# Substitutions in a minibinder against the phosphocarrier protein HPr

The target is the phosphocarrier protein HPr from the Terrabacteria group.

Target sequence: MLRVNIMINNETGLHARPAALFAQTAQQFKSKVTISHAGNHGDAKSVLNILGLGICKGTEILVEADGVDERDALKALQNLVESNFTNTQFLVNDPGRKE

Starting binder sequence: SEREEKLDYLFKRLERYVKKGDAKGALKALDDFLTFAFLEDDVKREVEGNILYLRARIGGRIKTLPMPVSEKVAKAIQ

Computed backbone of the complex, before any changes:
Amino acid sequence: MLRVNIMINNETGLHARPAALFAQTAQQFKSKVTISHAGNHGDAKSVLNILGLGICKGTEILVEADGVDERDALKALQNLVESNFTNTQFLVNDPGRKE
Amino acid sequence: SEREEKLDYLFKRLERYVKKGDAKGALKALDDFLTFAFLEDDVKREVEGNILYLRARIGGRIKTLPMPVSEKVAKAIQ
């Protein structure tokens, strides 16, 4: 099990598209991924769980990963946040997106 | 519109799981719906209204589901 603190600095926090991207990115990994804020926690692979945490701009969250790909999972989520939710290489569930 | 058709499809799928009493399926269907709705930056008041409507409709029927959402919606689940 590995864990990292991630600072959420985007304008909306983990709501709307950022929340969906975070969850979808976490879903690409076999590890269990847990997101925590203010003594509450949830499954980082669930948009509903993320929304329920109320993560706003300026919030530091704890992300934990436990599994065979735990390091890769945390790296991907940290990179997503650090790119201001523009690194969408793991986006696979967007039927409106066309290439 | 194609976007509205997809939202309607996902909503109807959610309704089927709720009717069946399949709480696990309903939670996943709701997550899929929200993920699609939120993948665009400009997903707005119309989608948020649909979320509130969905929670109101299914809150009493799937209260046993662990659906931690925004503070307002989370209370409706309990």
């Amino acid at each position: 099990m590995l864990r990292v603190n991630i600072m959420i600095n985007n304008e909306t926090g983990l709501h709307a598209r950022p929340a969906a991207l975070f969850a979808q990115t976490a879903q690409q990994f076999k590890s269990k991924v847990t997101i925590s804020h203010a003594g509450n926690h949830g499954d980082a692979k669930s948009v509903l769980n993320i929304l329920g945490l109320g993560i706003c701009k300026g919030t530091e969250i704890l992300v934990e990963a436990d599994g065979v790909d735990e390091r890769d999972a945390l790296k991907a989520l940290q990179n997503l946040v650090e790119s201001n939710f523009t690194n969408t290489q793991f986006l696979v569930n967007d039927p409106g997106r066309k290439e | 519109s194609e976007r509205e058709e997809k939202l309607d499809y996902l909503f109807k799928r959610l309704e089927r799981y709720v009717k069946k009493g399949d709480a696990k399926g309903a939670l996943k269907a709701l997550d899929d719906f929200l993920t699609f709705a939120f993948l665009e930056d400009d997903v707005k008041r119309e989608v948020e209204g649909n979320i509130l409507y969905l929670r109101a409709r299914i809150g009493g029927r799937i209260k046993t589901l662990p659906m931690p959402v925004s503070e307002k919606v989370a209370k409706a689940i309990q």

All structures and effects on binding described here are computed, not measured.

## E5A

The first variant carries E5A, which is predicted to be harmless but no improvement. Position 5 lies in helix 1 of the binder, and neither glutamate nor alanine keeps a contact with the target there. The starting design remains the running best.

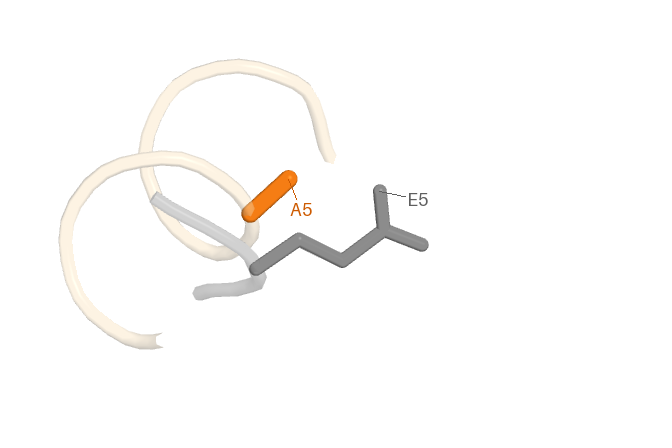
E5A, with the old binder laid onto the new pose, the old side chain gray and the new one orange; target residues, blue in close-ups, are too distant to be drawn. Only one of the repeated predictions is pictured each time, with dashes for its possible hydrogen bonds; a bond that most other predictions lack is treated as absent in the text.

## D31E

With D31E, in helix 2, the modelled interaction gets weaker. Binder D31 hydrogen-bonds to target S46 and to the backbone of target V47 and L48, while resting against S46 and L48. A carboxylate suits such a site, because backbone amides at the start of a helix lack their usual partners. The glutamate variant cannot be placed reliably on the target. Since the charge is unchanged, the extra methylene is the likely difficulty, and D31 stays.

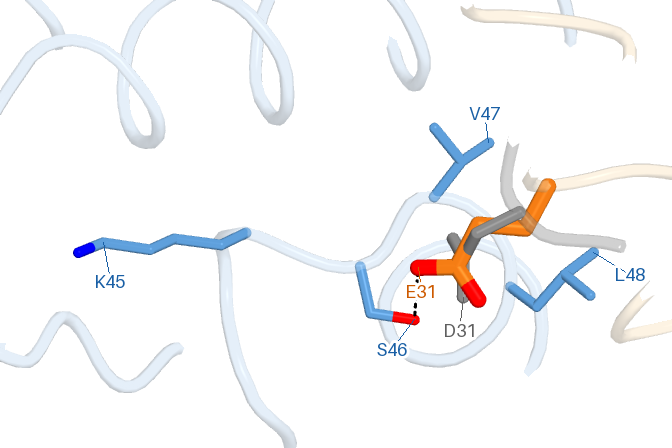
Binder D31E with target K45, S46, V47 and L48.

## F38E

The helix 2 substitution F38E is predicted to be harmful. Binder F38 lies against target A16, V47 and L51, a nonpolar patch well matched to an aromatic ring. No dependable binding arrangement emerges for the variant, so its contacts are unknown, but a carboxylate would presumably shed water here without finding a polar partner. The phenylalanine is retained.

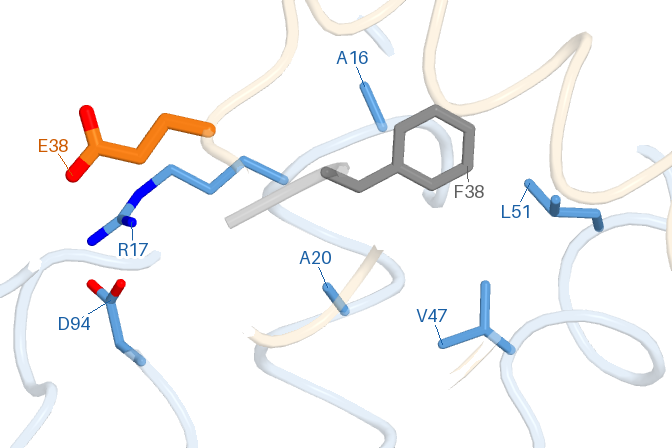
Binder F38E, laid onto the earlier design's pose, with target A16, R17, A20, V47, L51 and D94.

## E40Y

E40Y, at the end of helix 2, is predicted to make the design bind much more tightly. Binder E40 sits close to target D94, bringing two negative charges together, whereas the neutral tyrosine packs against target N93. Relief of that repulsion is a plausible cause.

The binder also shifts on the target. Its helix 3 residues A76 and I77 now meet target L51 and L48, respectively, while binder L34 leaves target L48 and binder F38 leaves target V47 and L51. The gain may therefore extend beyond the tyrosine's own contact. This variant becomes the running best.

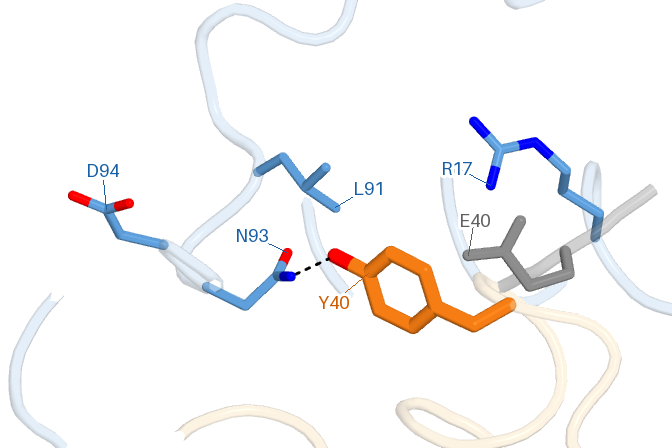
Binder E40Y with target R17, L91, N93 and D94.

## E2A

Adding E2A leaves the modelled interaction essentially unchanged. Neither the old nor the new side chain at this helix 1 position engages the target consistently, so there is little at the interface to lose or gain. The substitution is not carried forward.

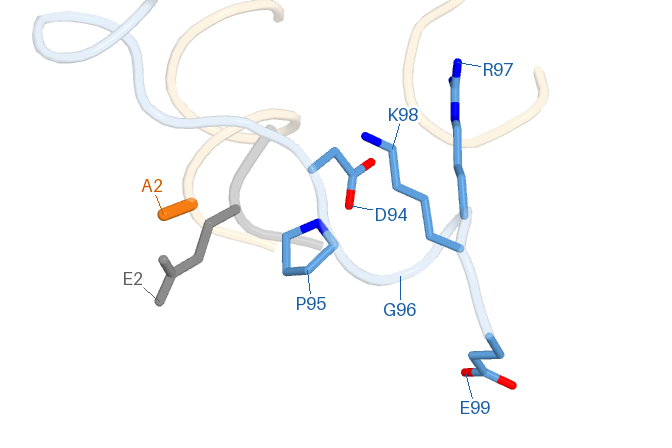
Binder E2A with the target segment from D94 to E99.

## A76H

The A76H variant, altered in helix 3, is inferior by the score. The methyl group of binder A76 rests on target L51, but histidine contacts target G52 instead. Exchanging a compact nonpolar contact for a larger, polar ring beside a glycine probably gives a poorer fit. The running best keeps its alanine.

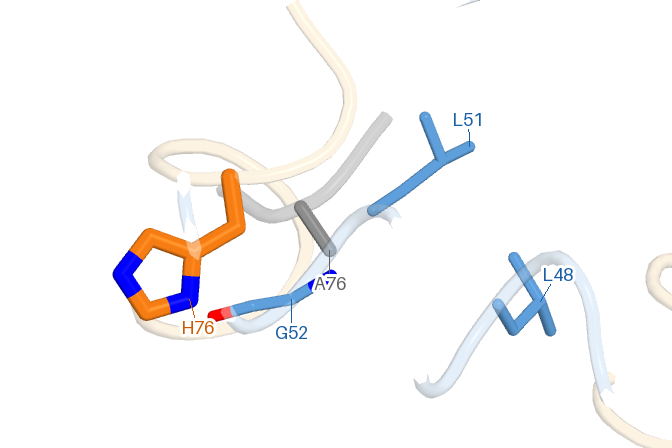
Binder A76H with target L48, L51 and G52.

## E2V

The predicted effect of E2V is neutral. Valine reaches target P95, where binder E2 has no lasting partner. Although valine and proline are compatible nonpolar surfaces, this added contact near the target's C-terminus appears to be worth little, and the running best is unchanged.

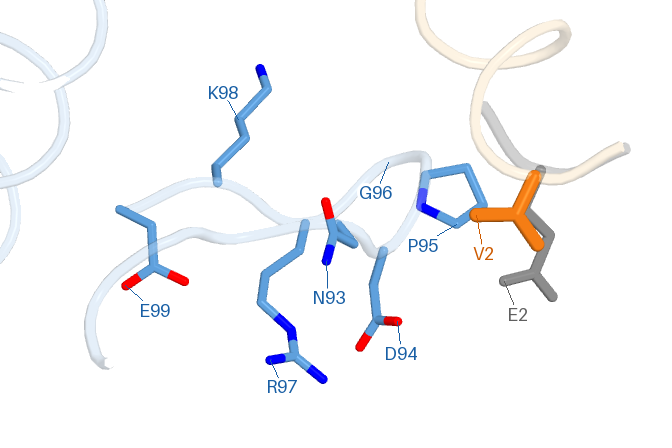
Binder E2V with the target segment from N93 to E99.

## F36E

F36E, in helix 2, is predicted to be helpful. Binder F36 lies against target N93 in the running best, whereas the glutamate only grazes target Q24. Elsewhere, binder F38 regains target V47 and binder A76 loses its packing against target L51. These exchanges do not clearly explain the gain, though a charged side chain may suit the polar surroundings better than a phenyl ring. The running best now carries F36E and E40Y.

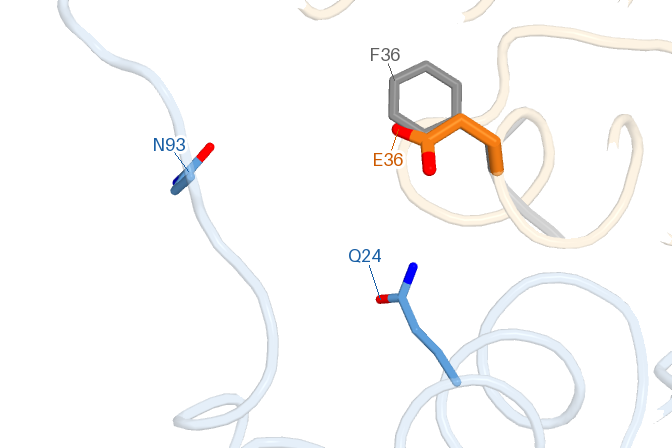
Binder F36E with target Q24 and N93.

## T35S

By the score, T35S is level with the running best. Binder T35, in helix 2, makes only glancing contact with target A20, Q24, Q27 and V47. Serine hydrogen-bonds to target Q24 through both its backbone and its side chain. Such bonds replace bonds to water, which may be why they bring no net advantage. Threonine is kept.

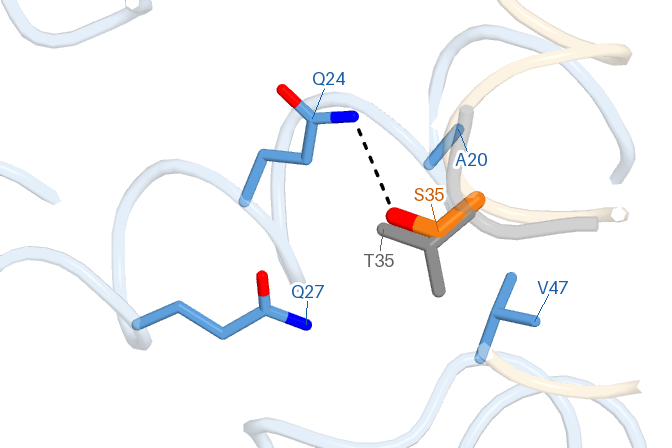
Binder T35S with target A20, Q24, Q27 and V47.

## Y40D

Y40D has a strongly negative predicted effect. Binder Y40 only brushes target N93 at this stage, yet with aspartate no reliable arrangement of the complex is obtained. Losing so light a contact seems insufficient as a cause. More probably, aspartate restores the repulsion from target D94 inferred for the original glutamate. The tyrosine stays.

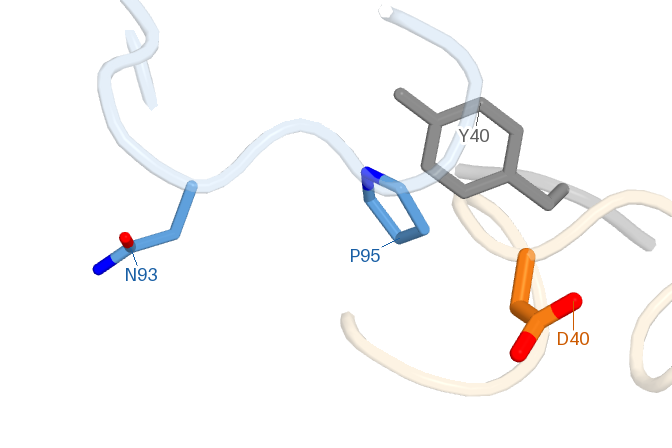
Binder Y40D with target N93 and P95.

## D31E revisited

Made on the present running best, the D31E variant is predicted to bind more weakly. This time its contacts can be examined: glutamate preserves the hydrogen bonds to target S46 and the backbone of target V47 and L48, and packs against all three. The contacts alone thus do not explain the loss. The longer side chain may reach the same partners with poorer geometry or a greater loss of flexibility. Aspartate, favored in both backgrounds, is retained.

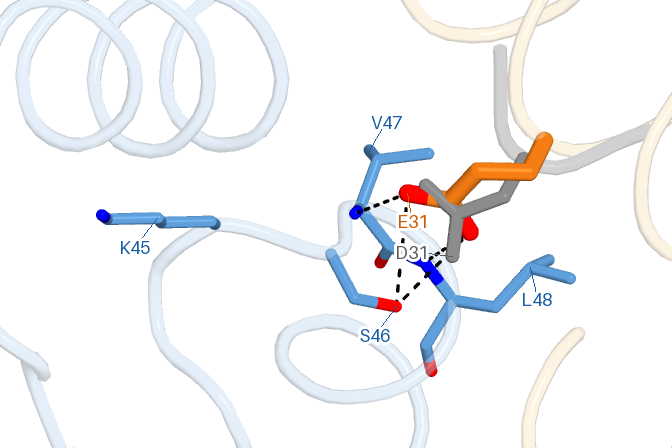
Binder D31E alongside target K45, S46, V47 and L48.

## S1R

The modelled interaction gets much weaker with S1R, at the binder's N-terminus. Neither serine nor arginine holds a contact with the target, although binder F38 separates from target V47. That contact also disappears with the favorable E40Y, so it is an unconvincing cause, and the size of the effect remains unexplained. The variant is set aside.

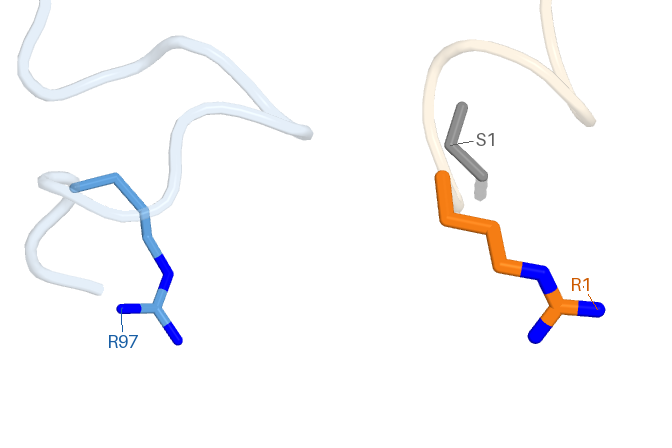
Binder S1R with target R97.

## E5A revisited

In the background of F36E and E40Y, E5A again makes no appreciable difference to predicted binding. Binder position 5 still has no persistent partner on the target with either side chain, and the running best keeps E5.

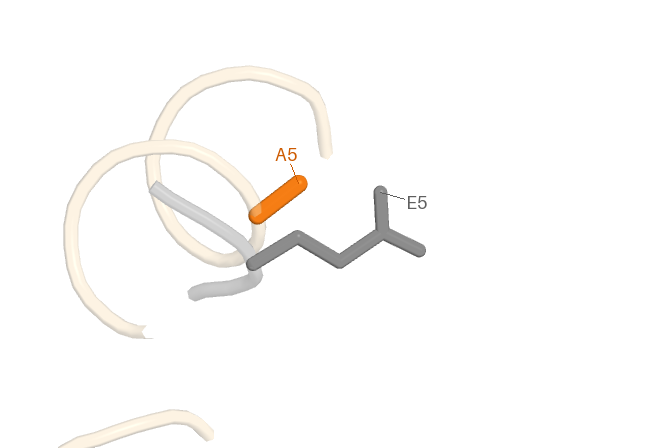
Binder E5A, with no target residue near enough to be drawn.

## A76M

A76M is predicted to be harmless, without offering a gain. In this background binder A76 only skims target L48, L51 and G52, while methionine packs against L48 and G52. A flexible, nonpolar side chain can apparently be accommodated, which suggests that size alone does not account for the histidine result, though the backgrounds differ. Alanine remains in place.

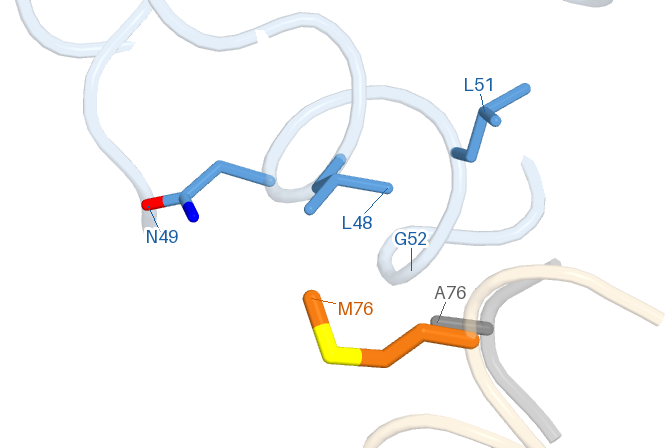
Binder A76M with target L48, N49, L51 and G52.

## Y40H

The Y40H variant is predicted to bind about as tightly as the running best. Histidine lies against target P95, replacing the tyrosine's marginal contact with target N93. Two largely uncharged rings thus perform alike with different partners, while both acidic residues fare much worse than tyrosine. Avoiding negative charge at binder position 40 seems to matter more than any particular contact. Y40 is carried forward.

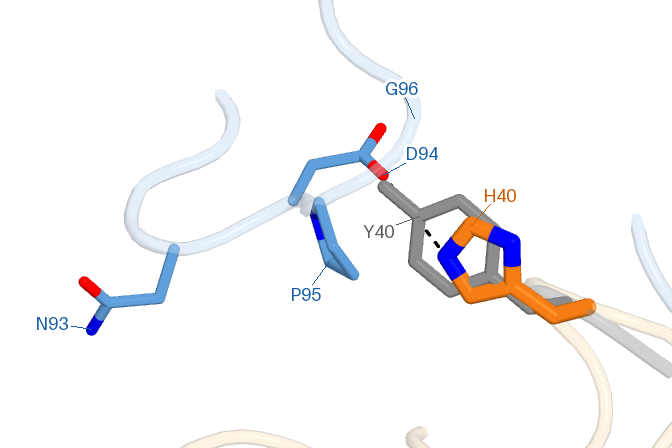
Binder Y40H with target N93, D94, P95 and G96.

## E2S

E2S neither strengthens nor weakens the modelled interaction appreciably. Serine, like glutamate, forms no sustained contact with the target. Together with the alanine and valine variants, this marks binder position 2 as tolerant, and the running best is left as it is.

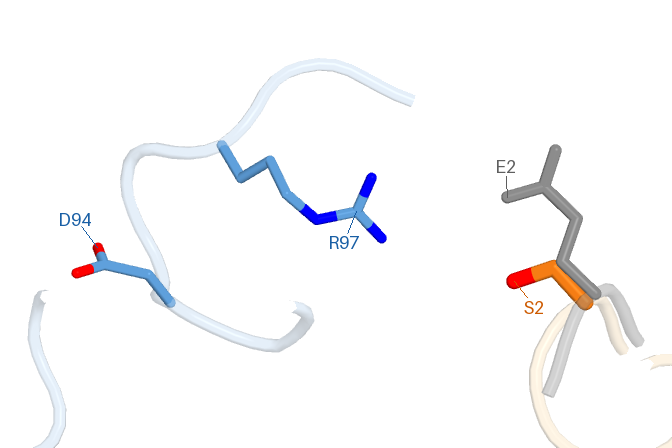
Binder E2S with target D94 and R97.

## I77L

The variant with I77L, in helix 3, is superior by the score. Both isomers pack against target L48, but with leucine the neighboring binder A76 recovers target L51, while binder F38 loses target V47. Moving the side-chain branch one carbon away from the backbone may let helix 3 settle better against the two target leucines, and leucine also generally favors helices more than isoleucine does. I77L joins F36E and E40Y in the running best.

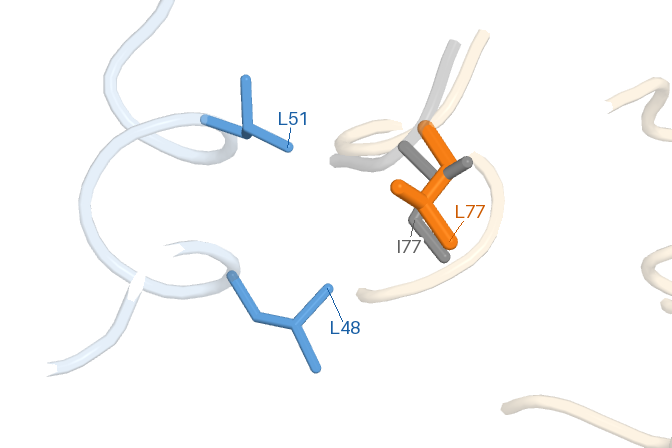
Binder I77L with target L48 and L51.

## A76N

For A76N, the predicted effect is negative. Asparagine contacts target G52 in place of the packing between binder A76 and target L51, the same exchange seen with histidine. As both polar residues are unfavorable and methionine is tolerated, this position appears to prefer a nonpolar side chain. The substitution is not adopted.

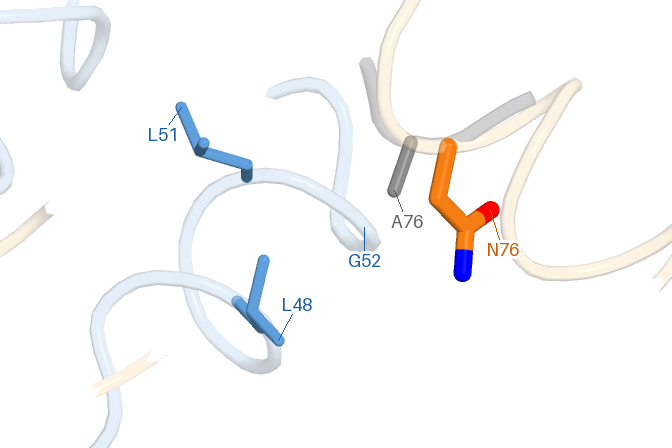
Binder A76N with target L48, L51 and G52.

## The final design and what the target favors

The best design overall carries F36E, E40Y and I77L. It is predicted to bind much more tightly than the starting design, and its interface is modelled with confidence.

Final binder sequence: SEREEKLDYLFKRLERYVKKGDAKGALKALDDFLTEAFLYDDVKREVEGNILYLRARIGGRIKTLPMPVSEKVAKALQ

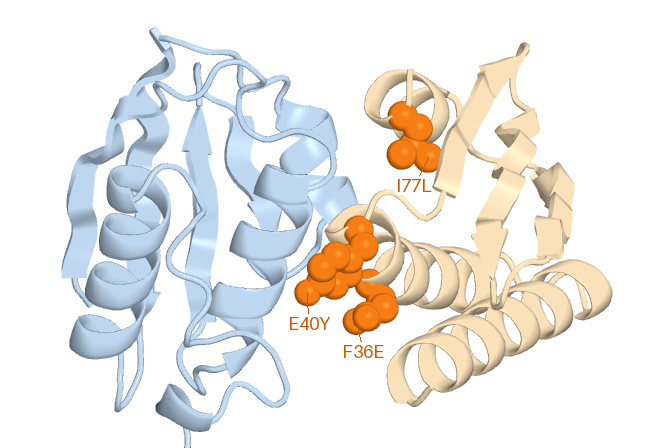
The whole final complex, with the target pale blue, the binder pale orange and the side chains that differ from the start as orange spheres.

The predictions favor a binder that combines a short polar anchor with nonpolar packing. The anchor is binder D31, which hydrogen-bonds to target S46 and the backbone of target V47 and L48. Beside it, binder L27, L30 and L77 gather around target L48, and binder A76 meets target L51. Leucine is preferred to isoleucine at position 77, and alanine suffices at 76.

Further along helix 2, binder T35 rests against target Q24, with serine serving about equally well, and binder F38 supplies a nonpolar contact with target A16. Binder L39 packs against target A20 and L21 and hydrogen-bonds through its backbone to target R17. The roles of binder L27, L30 and L39 rest on modelled contacts alone, since none is substituted.

At binder position 40, the predictions favor an uncharged ring such as tyrosine or histidine, and at 36 they favor glutamate over phenylalanine, so the value of a negative charge depends on where it sits. They disfavor an acidic residue at 40, near target D94, as well as glutamate at binder position 38, the longer acid at 31, histidine or asparagine at 76 and, for reasons the contacts do not reveal, arginine at 1.